Client: A phenylalanine sits in a loop of my target, a putative ATP-dependent zinc protease domain-containing protein from unclassified Candidatus Saccharibacteria. How does my nanobody meet it?

Target: MKKSKLIGAFEKVSFPDFGLFNLVAKIDTGATSGSLHATRIKKIVLPTGEPALSFRPYGRKQEVAVNSFVLKDVRSSNGIVSKRYVIPTTIVIREVQYPIQISLADRSLMMKGVLIGRRFLRSHGFIVDPKKGTKYRYEVK

Starting nanobody: QVQLVETGGGLVQPGGSLRLSCTASGFTVSEYTMTWYRQAPGKQRELVAVILKNSNLTNYTDSVRGRFTISRDNTKNMVYLQMNSLKPEDTAVYYCNVVRDNSWGQGTQVTVSS

Computed backbone of the complex, before any changes:
């Protein structure tokens, strides 16, 4: 029997496809889906003629583009339904690469630019230990 | 089948330079985000450098920024890591990888000793 994978309440993560290294993520079992801070989110047409989603990911000054995205309804805590783009990408946790579906949102007023929700945790068999990762709780990045 | 072979490691004095090479087969390096990781003895593998798919955008972990440069040669299907101003803390086995692949090659040893 394989050991259950433990993850802390906060964890260092990377998104190599967006050139993002060692961000502190909040691991939130109270949220269904995760989110990644991004700005300037818009649909574009690439020089190849293909549709893409352009955005400026957390901490970068340059836009990136992805060619796989879906617009989904997300209900906020105030009851307002808004649409957010959800994209597939790769997240690195400790040294292992995992596929993830993550929504893009402007999190400029939040303490953490990355939120990891229940869907990802369940898909990959993570168990949250709330005592782990506390050293990252107050780290700005 | 995806295969990545790292070469170019060796023993070097502090302040020296090395260029690591990664020969890729089974895929086209320009179509995927390519990475370098390193693993010092007793430590977890850490992401060092990235070059994004379909672009020349790069990024680095803070400890190597300004000293290391990742690049690729699409005609040879190779990825490089130019390491300048090497320090003893750069001593590690270096691994090339393609994003989404958790298989690791043997890597190439870099030793920086005074």
């Amino acid at each position: 029997m394989k050991k259950s994978k433990l993850i802390g309440a906060f964890e260092k993560v990377s998104f190599p496809d967006f050139g993002l290294f060692n961000l502190v993520a909040k691991i939130d079992t109270g949220a269904t889906s995760g989110s990644l801070h991004a700005t300037r989110i818009k649909k574009i047409v690439l020089p190849t003629g293909e549709p893409a989603l352009s955005f400026r990911p957390y901490g970068r000054k340059q836009e990136v583009a992805v060619n796989s995205f879906v617009l989904k309804d997300v209900r906020s805590s105030n009851g307002i339904v808004s649409k957010r783009y959800v994209i597939p990408t790769t997240i690195v946790i400790r040294e292992v690469q995992y596929p993830i579906q993550i929504s893009l949102a402007d999190r400029s007023l939040m303490m953490k630019g990355v939120l990891i929700g229940r869907r990802f945790l369940r898909s990959h068999g993570f168990i949250v230990d709330p005592k782990k990762g506390t050293k990252y709780r107050y780290e700005v990045k | 089948q995806v295969q990545l072979v790292e070469t170019g490691g060796g023993l070097v004095q502090p302040g020296g330079s090395l260029r690591l090479s990664c020969t890729a087969s089974g895929f086209t390096v320009s179509e995927y985000t390519m990475t370098w990781y390193r693993q010092a003895p007793g430590k977890q593998r850490e992401l060092v450098a990235v070059i994004l798919k379909n672009s020349n955008l790069t990024n680095y972990t803070d400890s190597v920024r300004g000293r290391f440069t990742i690049s690729r040669d699409n005609t040879k299907n190779m990825v490089y890591l130019q390491m300048n101003s090497l320090k003893p803390e750069d001593t590690a086995v270096y691994y090339c990888n393609v994003v989404r692949d958790n298989s690791w090659g043997q890597g190439t040893q870099v030793t920086v000793s005074s």

Consultant: Numbering each chain sequentially, that is the target's Phe21, covered by the binder's Leu47, Val50, Asn59 and Thr61. The site also includes loop residues Pro16, Asp17 and Gly19, and strand residues Thr90 and Gln97. All structures and outcomes here are computed, with no experiment behind them.

Client: Each mutant edits the parent sequence, the best binder so far. CDR2's Leu52 rests on the target's Asp17, and CDR3's Asp101 backbone hydrogen-bonds to its Gln97. Does p.Leu52Phe/p.Asp101Glu destabilize the association?

Consultant: Yes, it is predicted to be less stable. Glu101 keeps the backbone bond and Phe52 spreads onto the target's Phe18 and Gly19, but the binder's Thr33 and Asn59 lose packing on that loop. The ring may displace its neighbours, though neither edit is isolated.

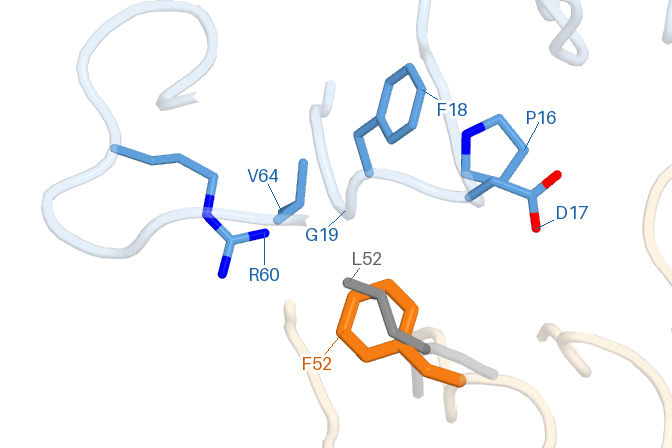
The p.Leu52Phe edit near target Asp17, Phe18 and Gly19, with the old side chain gray, the new one orange and target residues blue. In every panel, a dashed line is a polar contact in that particular model; the description keeps to bonds found in a majority of the models.

Client: CDR2's Asn59 hydrogen-bonds to the target's Gly19 backbone and packs against Gly19 and Phe21. Would p.Leu52Val/p.Asn59Gln bind less well than the parent sequence?

Consultant: No, about as well in the prediction. Val52 only grazes the loop, and Gln59 keeps the packing without the hydrogen bond, which suggests that bond is dispensable. The parent sequence stays.

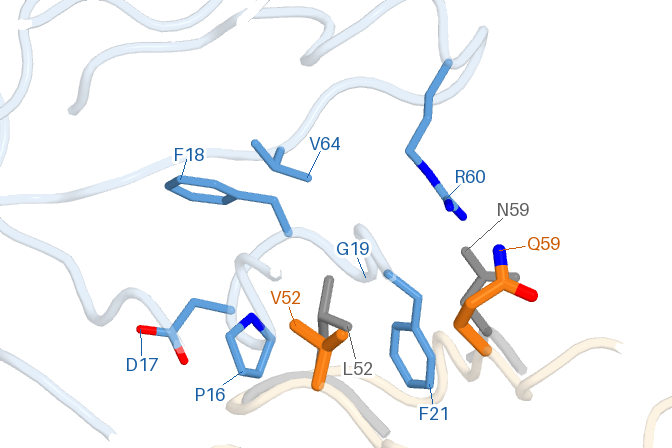
The p.Leu52Val/p.Asn59Gln edits beside target Asp17, Gly19 and Phe21.

Client: CDR3's Val99 sits against the target's Pro16 and Thr90. Would p.Val99Ala mature affinity?

Consultant: No, it sharply erodes predicted affinity, and no reliable complex emerges. A lone methyl group probably cannot fill the space between that proline ring and the threonine.

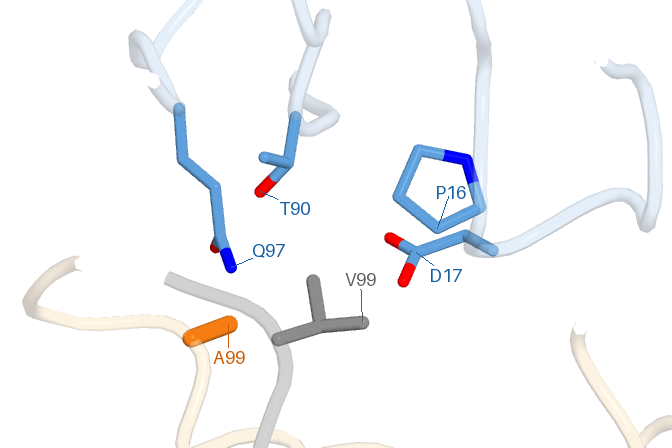
The p.Val99Ala edit near target Pro16 and Thr90.

Client: CDR2's Val50 touches the target's Pro16 and Phe21, while CDR3's Asn102 packs on its Gln97 and hydrogen-bonds to that backbone. Does p.Val50Trp/p.Asn102Phe make a better or worse binder?

Consultant: A far worse one, as modelled, with no trustworthy placement. Tryptophan may be too bulky for valine's space, and phenylalanine's side chain cannot hydrogen-bond. Either could be responsible.

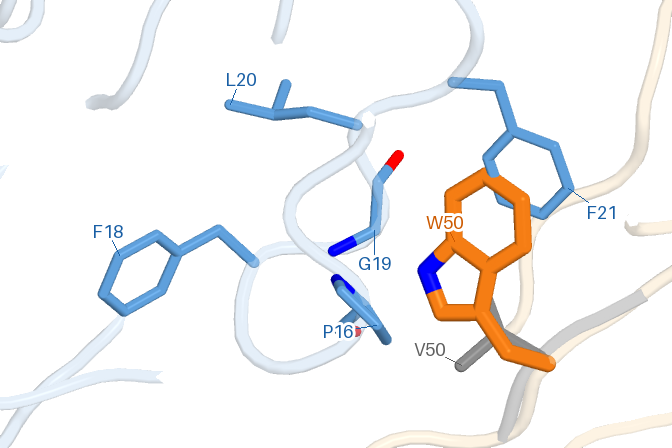
The p.Val50Trp edit, laid onto the earlier pose, near target Pro16 and Phe21.

Client: CDR2's Thr58 grazes the target's Arg60, and Val99 contacts its Pro16 and Thr90. Which binds more tightly, p.Thr58Val/p.Val99Leu or the parent sequence?

Consultant: The parent sequence, by a wide predicted margin. Val58 makes no lasting contact. Leu99 also reaches the target's Asp17 and Gln97, but the binder's neighbouring Arg100 loses its hold on Thr90 and Gln97. The longer side chain may push CDR3 out of position.

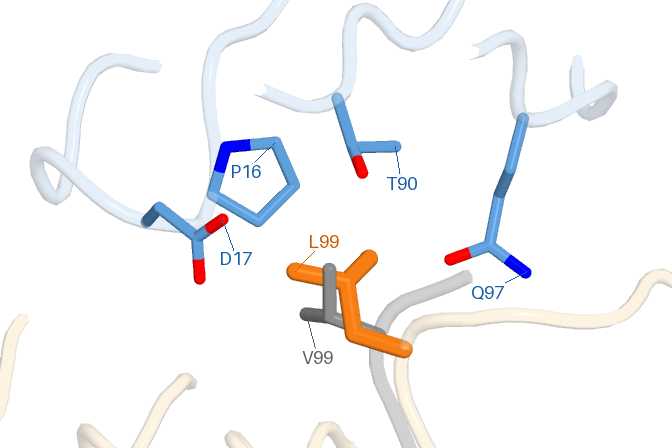
The p.Val99Leu edit among target Pro16, Asp17, Thr90 and Gln97.

Client: With Asn59 on the target's Gly19 and Phe21, and Val99 on its Pro16, does p.Asn59Ser/p.Val99Leu destabilize the association?

Consultant: Yes, greatly, according to the prediction, which finds no dependable binding mode. Leu99 is common to this setback and the previous one, making it the suspect, though serine might also leave Phe21 less covered.

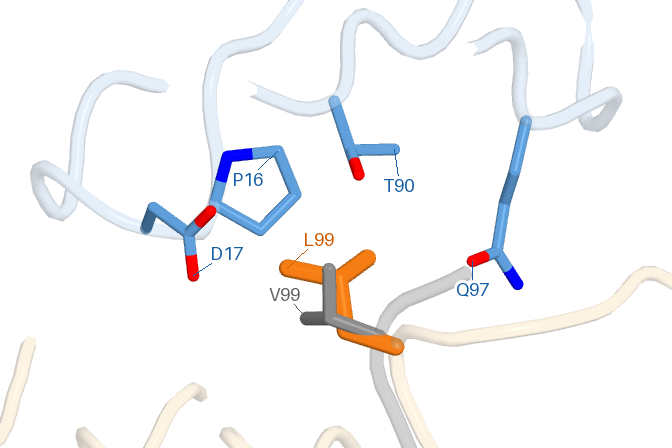
The p.Val99Leu edit of this pair, near target Pro16 and Thr90.

Client: Leu52 lies against the target's Asp17, and Asn102 bonds to its Gln97. Would p.Leu52Lys/p.Asn102Leu bind less well?

Consultant: Yes, it is expected to bind far less well, and its position is uncertain. A positive charge near Asp17 evidently guarantees nothing. Both mutants that make position 102 hydrophobic fare badly, perhaps through losing its hydrogen bond, but each carries another edit.

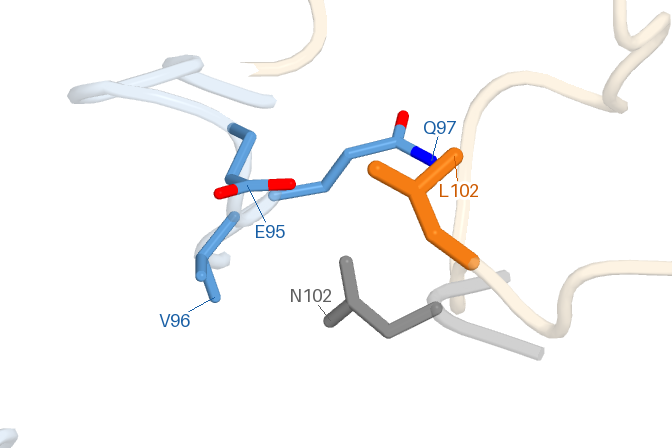
The p.Asn102Leu edit, laid onto the earlier pose, by target Glu95, Val96 and Gln97.

Client: CDR2's Leu57 just brushes the target's Gln62 and Glu63. Would p.Leu57Asn mature affinity?

Consultant: Yes, predicted affinity improves, and this becomes the parent sequence. Asn57 hydrogen-bonds to the target's Arg60 and Gln62, while the binder's Thr58 backbone and Asn59 also engage Arg60. An amide seems to suit this polar loop better than a hydrocarbon, outweighing lost packing between the binder's Thr33 and the target's Pro16.

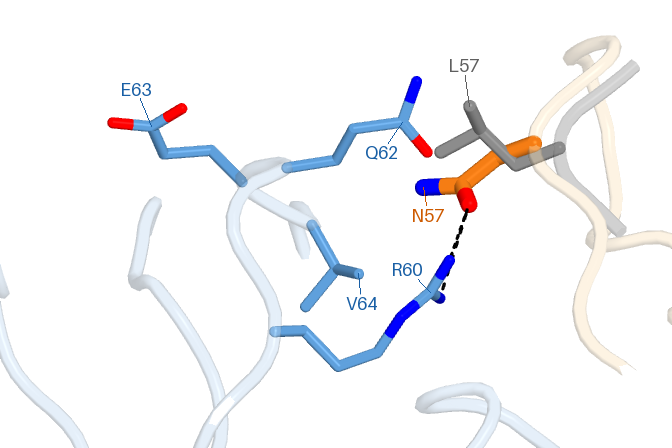
The p.Leu57Asn edit beside target Arg60, Gln62 and Glu63.

Client: Val99 still meets the target's Pro16 and Thr90. On this new parent sequence, does p.Val99Ala make a better or worse binder?

Consultant: A much worse one in the model, again without a credible complex. Adding Asn57 apparently cannot make up for the missing hydrophobic contact.

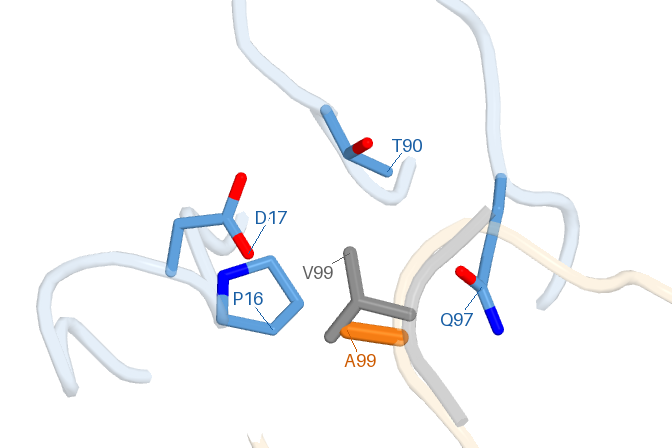
The p.Val99Ala edit near target Pro16, Asp17, Thr90 and Gln97.

Client: Asn57 bonds to the target's Arg60 and Gln62, and Val99 touches its Pro16 and Thr90. Which binds more tightly, p.Asn57Leu/p.Val99Ile or the parent sequence?

Consultant: The parent sequence is predicted to be much tighter. Restoring Leu57 removes CDR2's contacts with Arg60. Ile99 keeps valine's partners, so any cost from its extra carbon is not evident in the contacts.

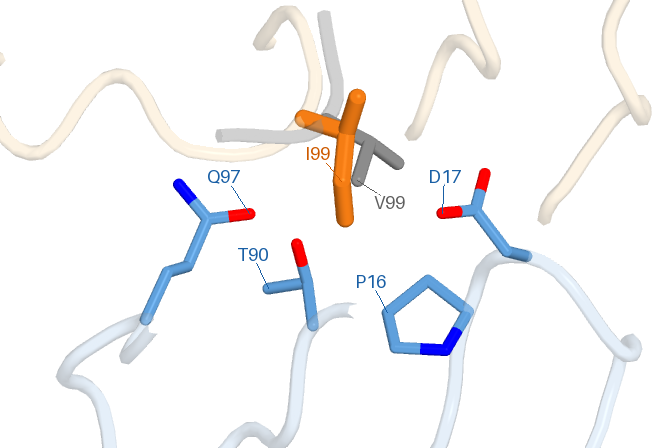
The p.Val99Ile edit by target Pro16 and Thr90.

Client: Leu52 now touches the target's Asp17 and Phe18, and Asp101 has its backbone bond to the target's Gln97. Does p.Leu52Ile/p.Asp101Arg destabilize the association?

Consultant: No, the modelled association becomes more stable, and both edits join the parent sequence. Each new residue keeps the old one's partners, while the binder's Thr33 regains the target's Pro16. Isoleucine's branching may fit the loop better, but the contacts do not say which edit helps.

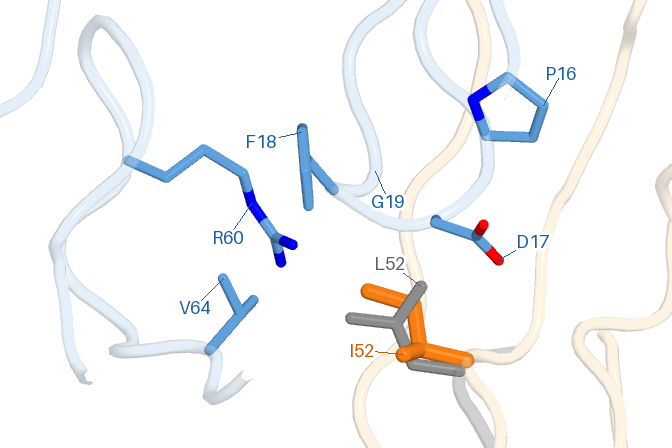
The p.Leu52Ile edit against target Asp17 and Phe18.

Client: CDR1's Thr33 packs on the target's Pro16 and Asp17 and hydrogen-bonds to the latter, which CDR2's Lys53 only skims. Would p.Thr33Trp/p.Lys53Tyr bind less well?

Consultant: Yes, far less well by prediction, with no convincing arrangement. Large rings may crowd this loop, and the pair also removes a hydroxyl partner and a positive charge from beside Asp17.

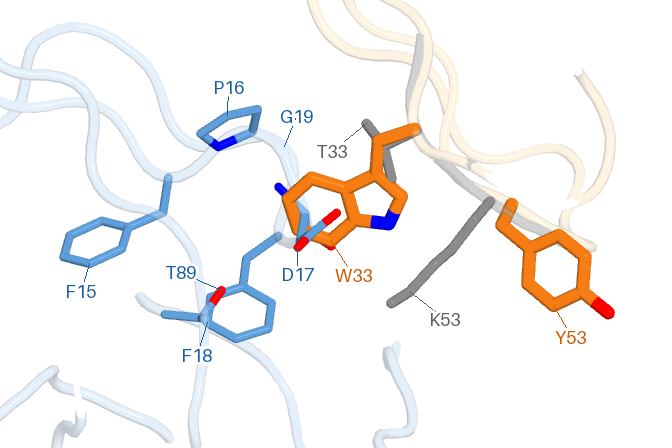
The p.Thr33Trp/p.Lys53Tyr edits, laid onto the earlier pose, near target Pro16 and Asp17.

Client: Ile52 lies on the target's Asp17 and Phe18, and Arg101's backbone bonds to its Gln97. Would p.Ile52Gln/p.Arg101Lys mature affinity?

Consultant: No, computed affinity falls. Gln52 trades packing for a hydrogen bond to Asp17's backbone, Lys101 hardly reaches Gln97, and the binder's Asn57 loses its bond to the target's Arg60. The new bond probably cannot repay those losses.

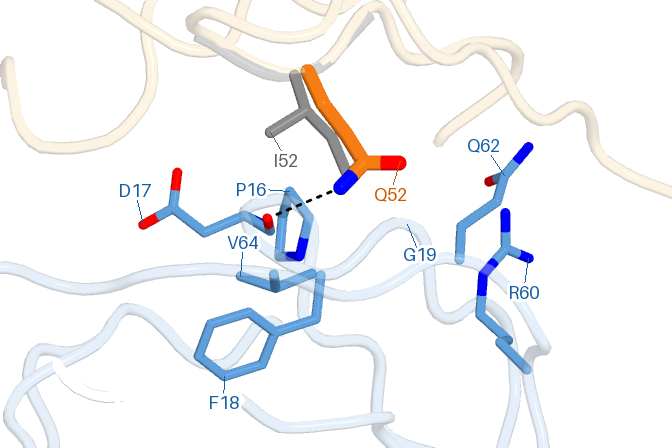
The p.Ile52Gln edit near target Asp17, Phe18 and Arg60.

Client: Given that same backbone contact with the target's Gln97, does p.Arg101Asn alone make a better or worse binder?

Consultant: Neither; it is predicted to be comparable, so Arg101 stays. Asn101 keeps the backbone bond, and the positive charge appears unnecessary. That hints at Ile52, or the removal of aspartate, as the source of the earlier gain.

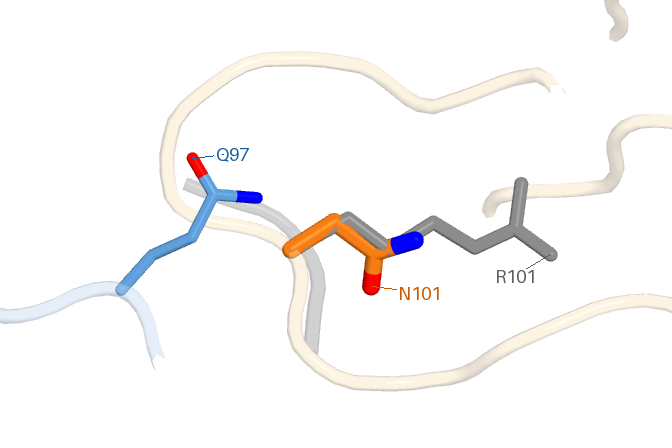
The p.Arg101Asn edit beside target Gln97.

Client: Ile52 contacts the target's Asp17 and Phe18, and Asn59 its Gly19, Phe21 and Arg60. Which binds more tightly, p.Ile52Met/p.Asn59Tyr or the parent sequence?

Consultant: The parent sequence, by a large computed margin. Met52 loses Phe18, and Tyr59 keeps the packing but not the Gly19 hydrogen bond. The binder's Asn57 and Thr58 also let go of the Arg60 loop. Since the Gln59 mutant tolerates losing the Gly19 bond, this wider disruption is the likelier cause.

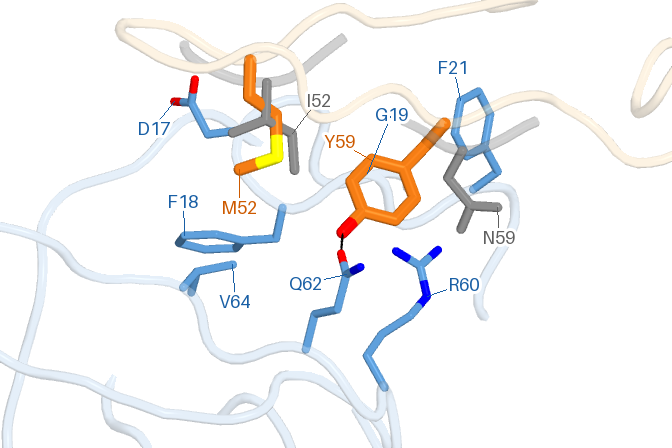
The p.Ile52Met/p.Asn59Tyr edits among target Asp17, Phe18, Gly19, Phe21 and Arg60.

Client: Thr33 hydrogen-bonds to the target's Asp17, while Asn57 bonds to its Arg60 and rests on its Gln62. Does p.Thr33Ile/p.Asn57Thr destabilize the association?

Consultant: Yes, predicted stability drops steeply, and the binder has no well-defined position. Isoleucine lacks a hydroxyl for Asp17, and threonine may be too short to reach Arg60. Their effects cannot be separated.

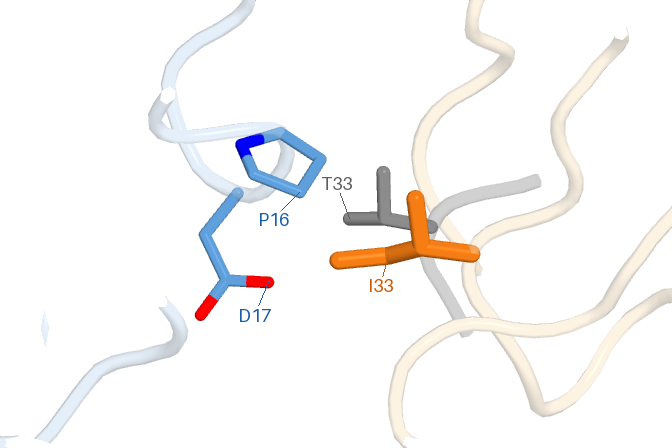
The p.Thr33Ile edit near target Pro16 and Asp17.

Client: Which design is best overall?

Consultant: The one carrying p.Leu52Ile/p.Leu57Asn/p.Asp101Arg. It is predicted to bind far better than the start, with a confidently modelled interface.

Final nanobody: QVQLVETGGGLVQPGGSLRLSCTASGFTVSEYTMTWYRQAPGKQRELVAVIIKNSNNTNYTDSVRGRFTISRDNTKNMVYLQMNSLKPEDTAVYYCNVVRRNSWGQGTQVTVSS

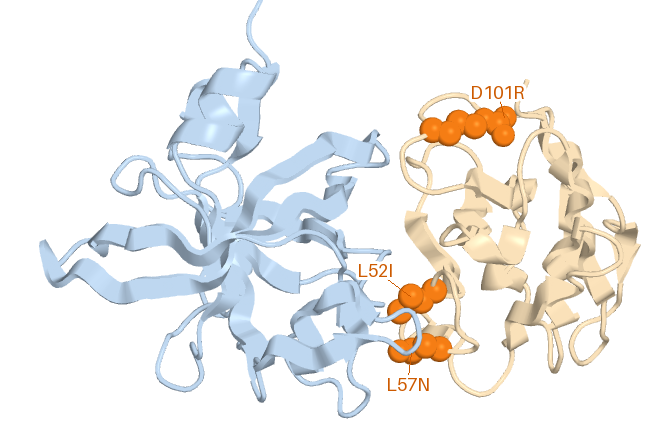
The whole final complex, with the target pale blue, the binder pale orange and side chains that differ from the start as orange spheres.

Client: What does this target want from a binder?

Consultant: The predictions favor compact hydrophobic side chains on the target's Pro16 to Phe21 loop: the binder's Val99 between Pro16 and Thr90, Val50 against Pro16 and Phe21, and Ile52 on Asp17 and Phe18.

Around these they favor small polar residues: the binder's Thr33 for Asp17, Asn57 for Arg60 and Gln62, an amide at 59, and Asn102 for Gln97. Position 101 meets Gln97 through its backbone and takes arginine or asparagine about equally. The framework's Leu47 and Thr61 on the target's Phe21, and Arg45's salt bridge to its Glu95, persist but are never edited.

The predictions argue most directly against shrinking Val99 or leaving leucine at 57. On evidence from paired edits only, they also disfavor enlarging Val99, placing aromatic rings at 33, 50, 52 or 59, and making 33 or 102 hydrophobic.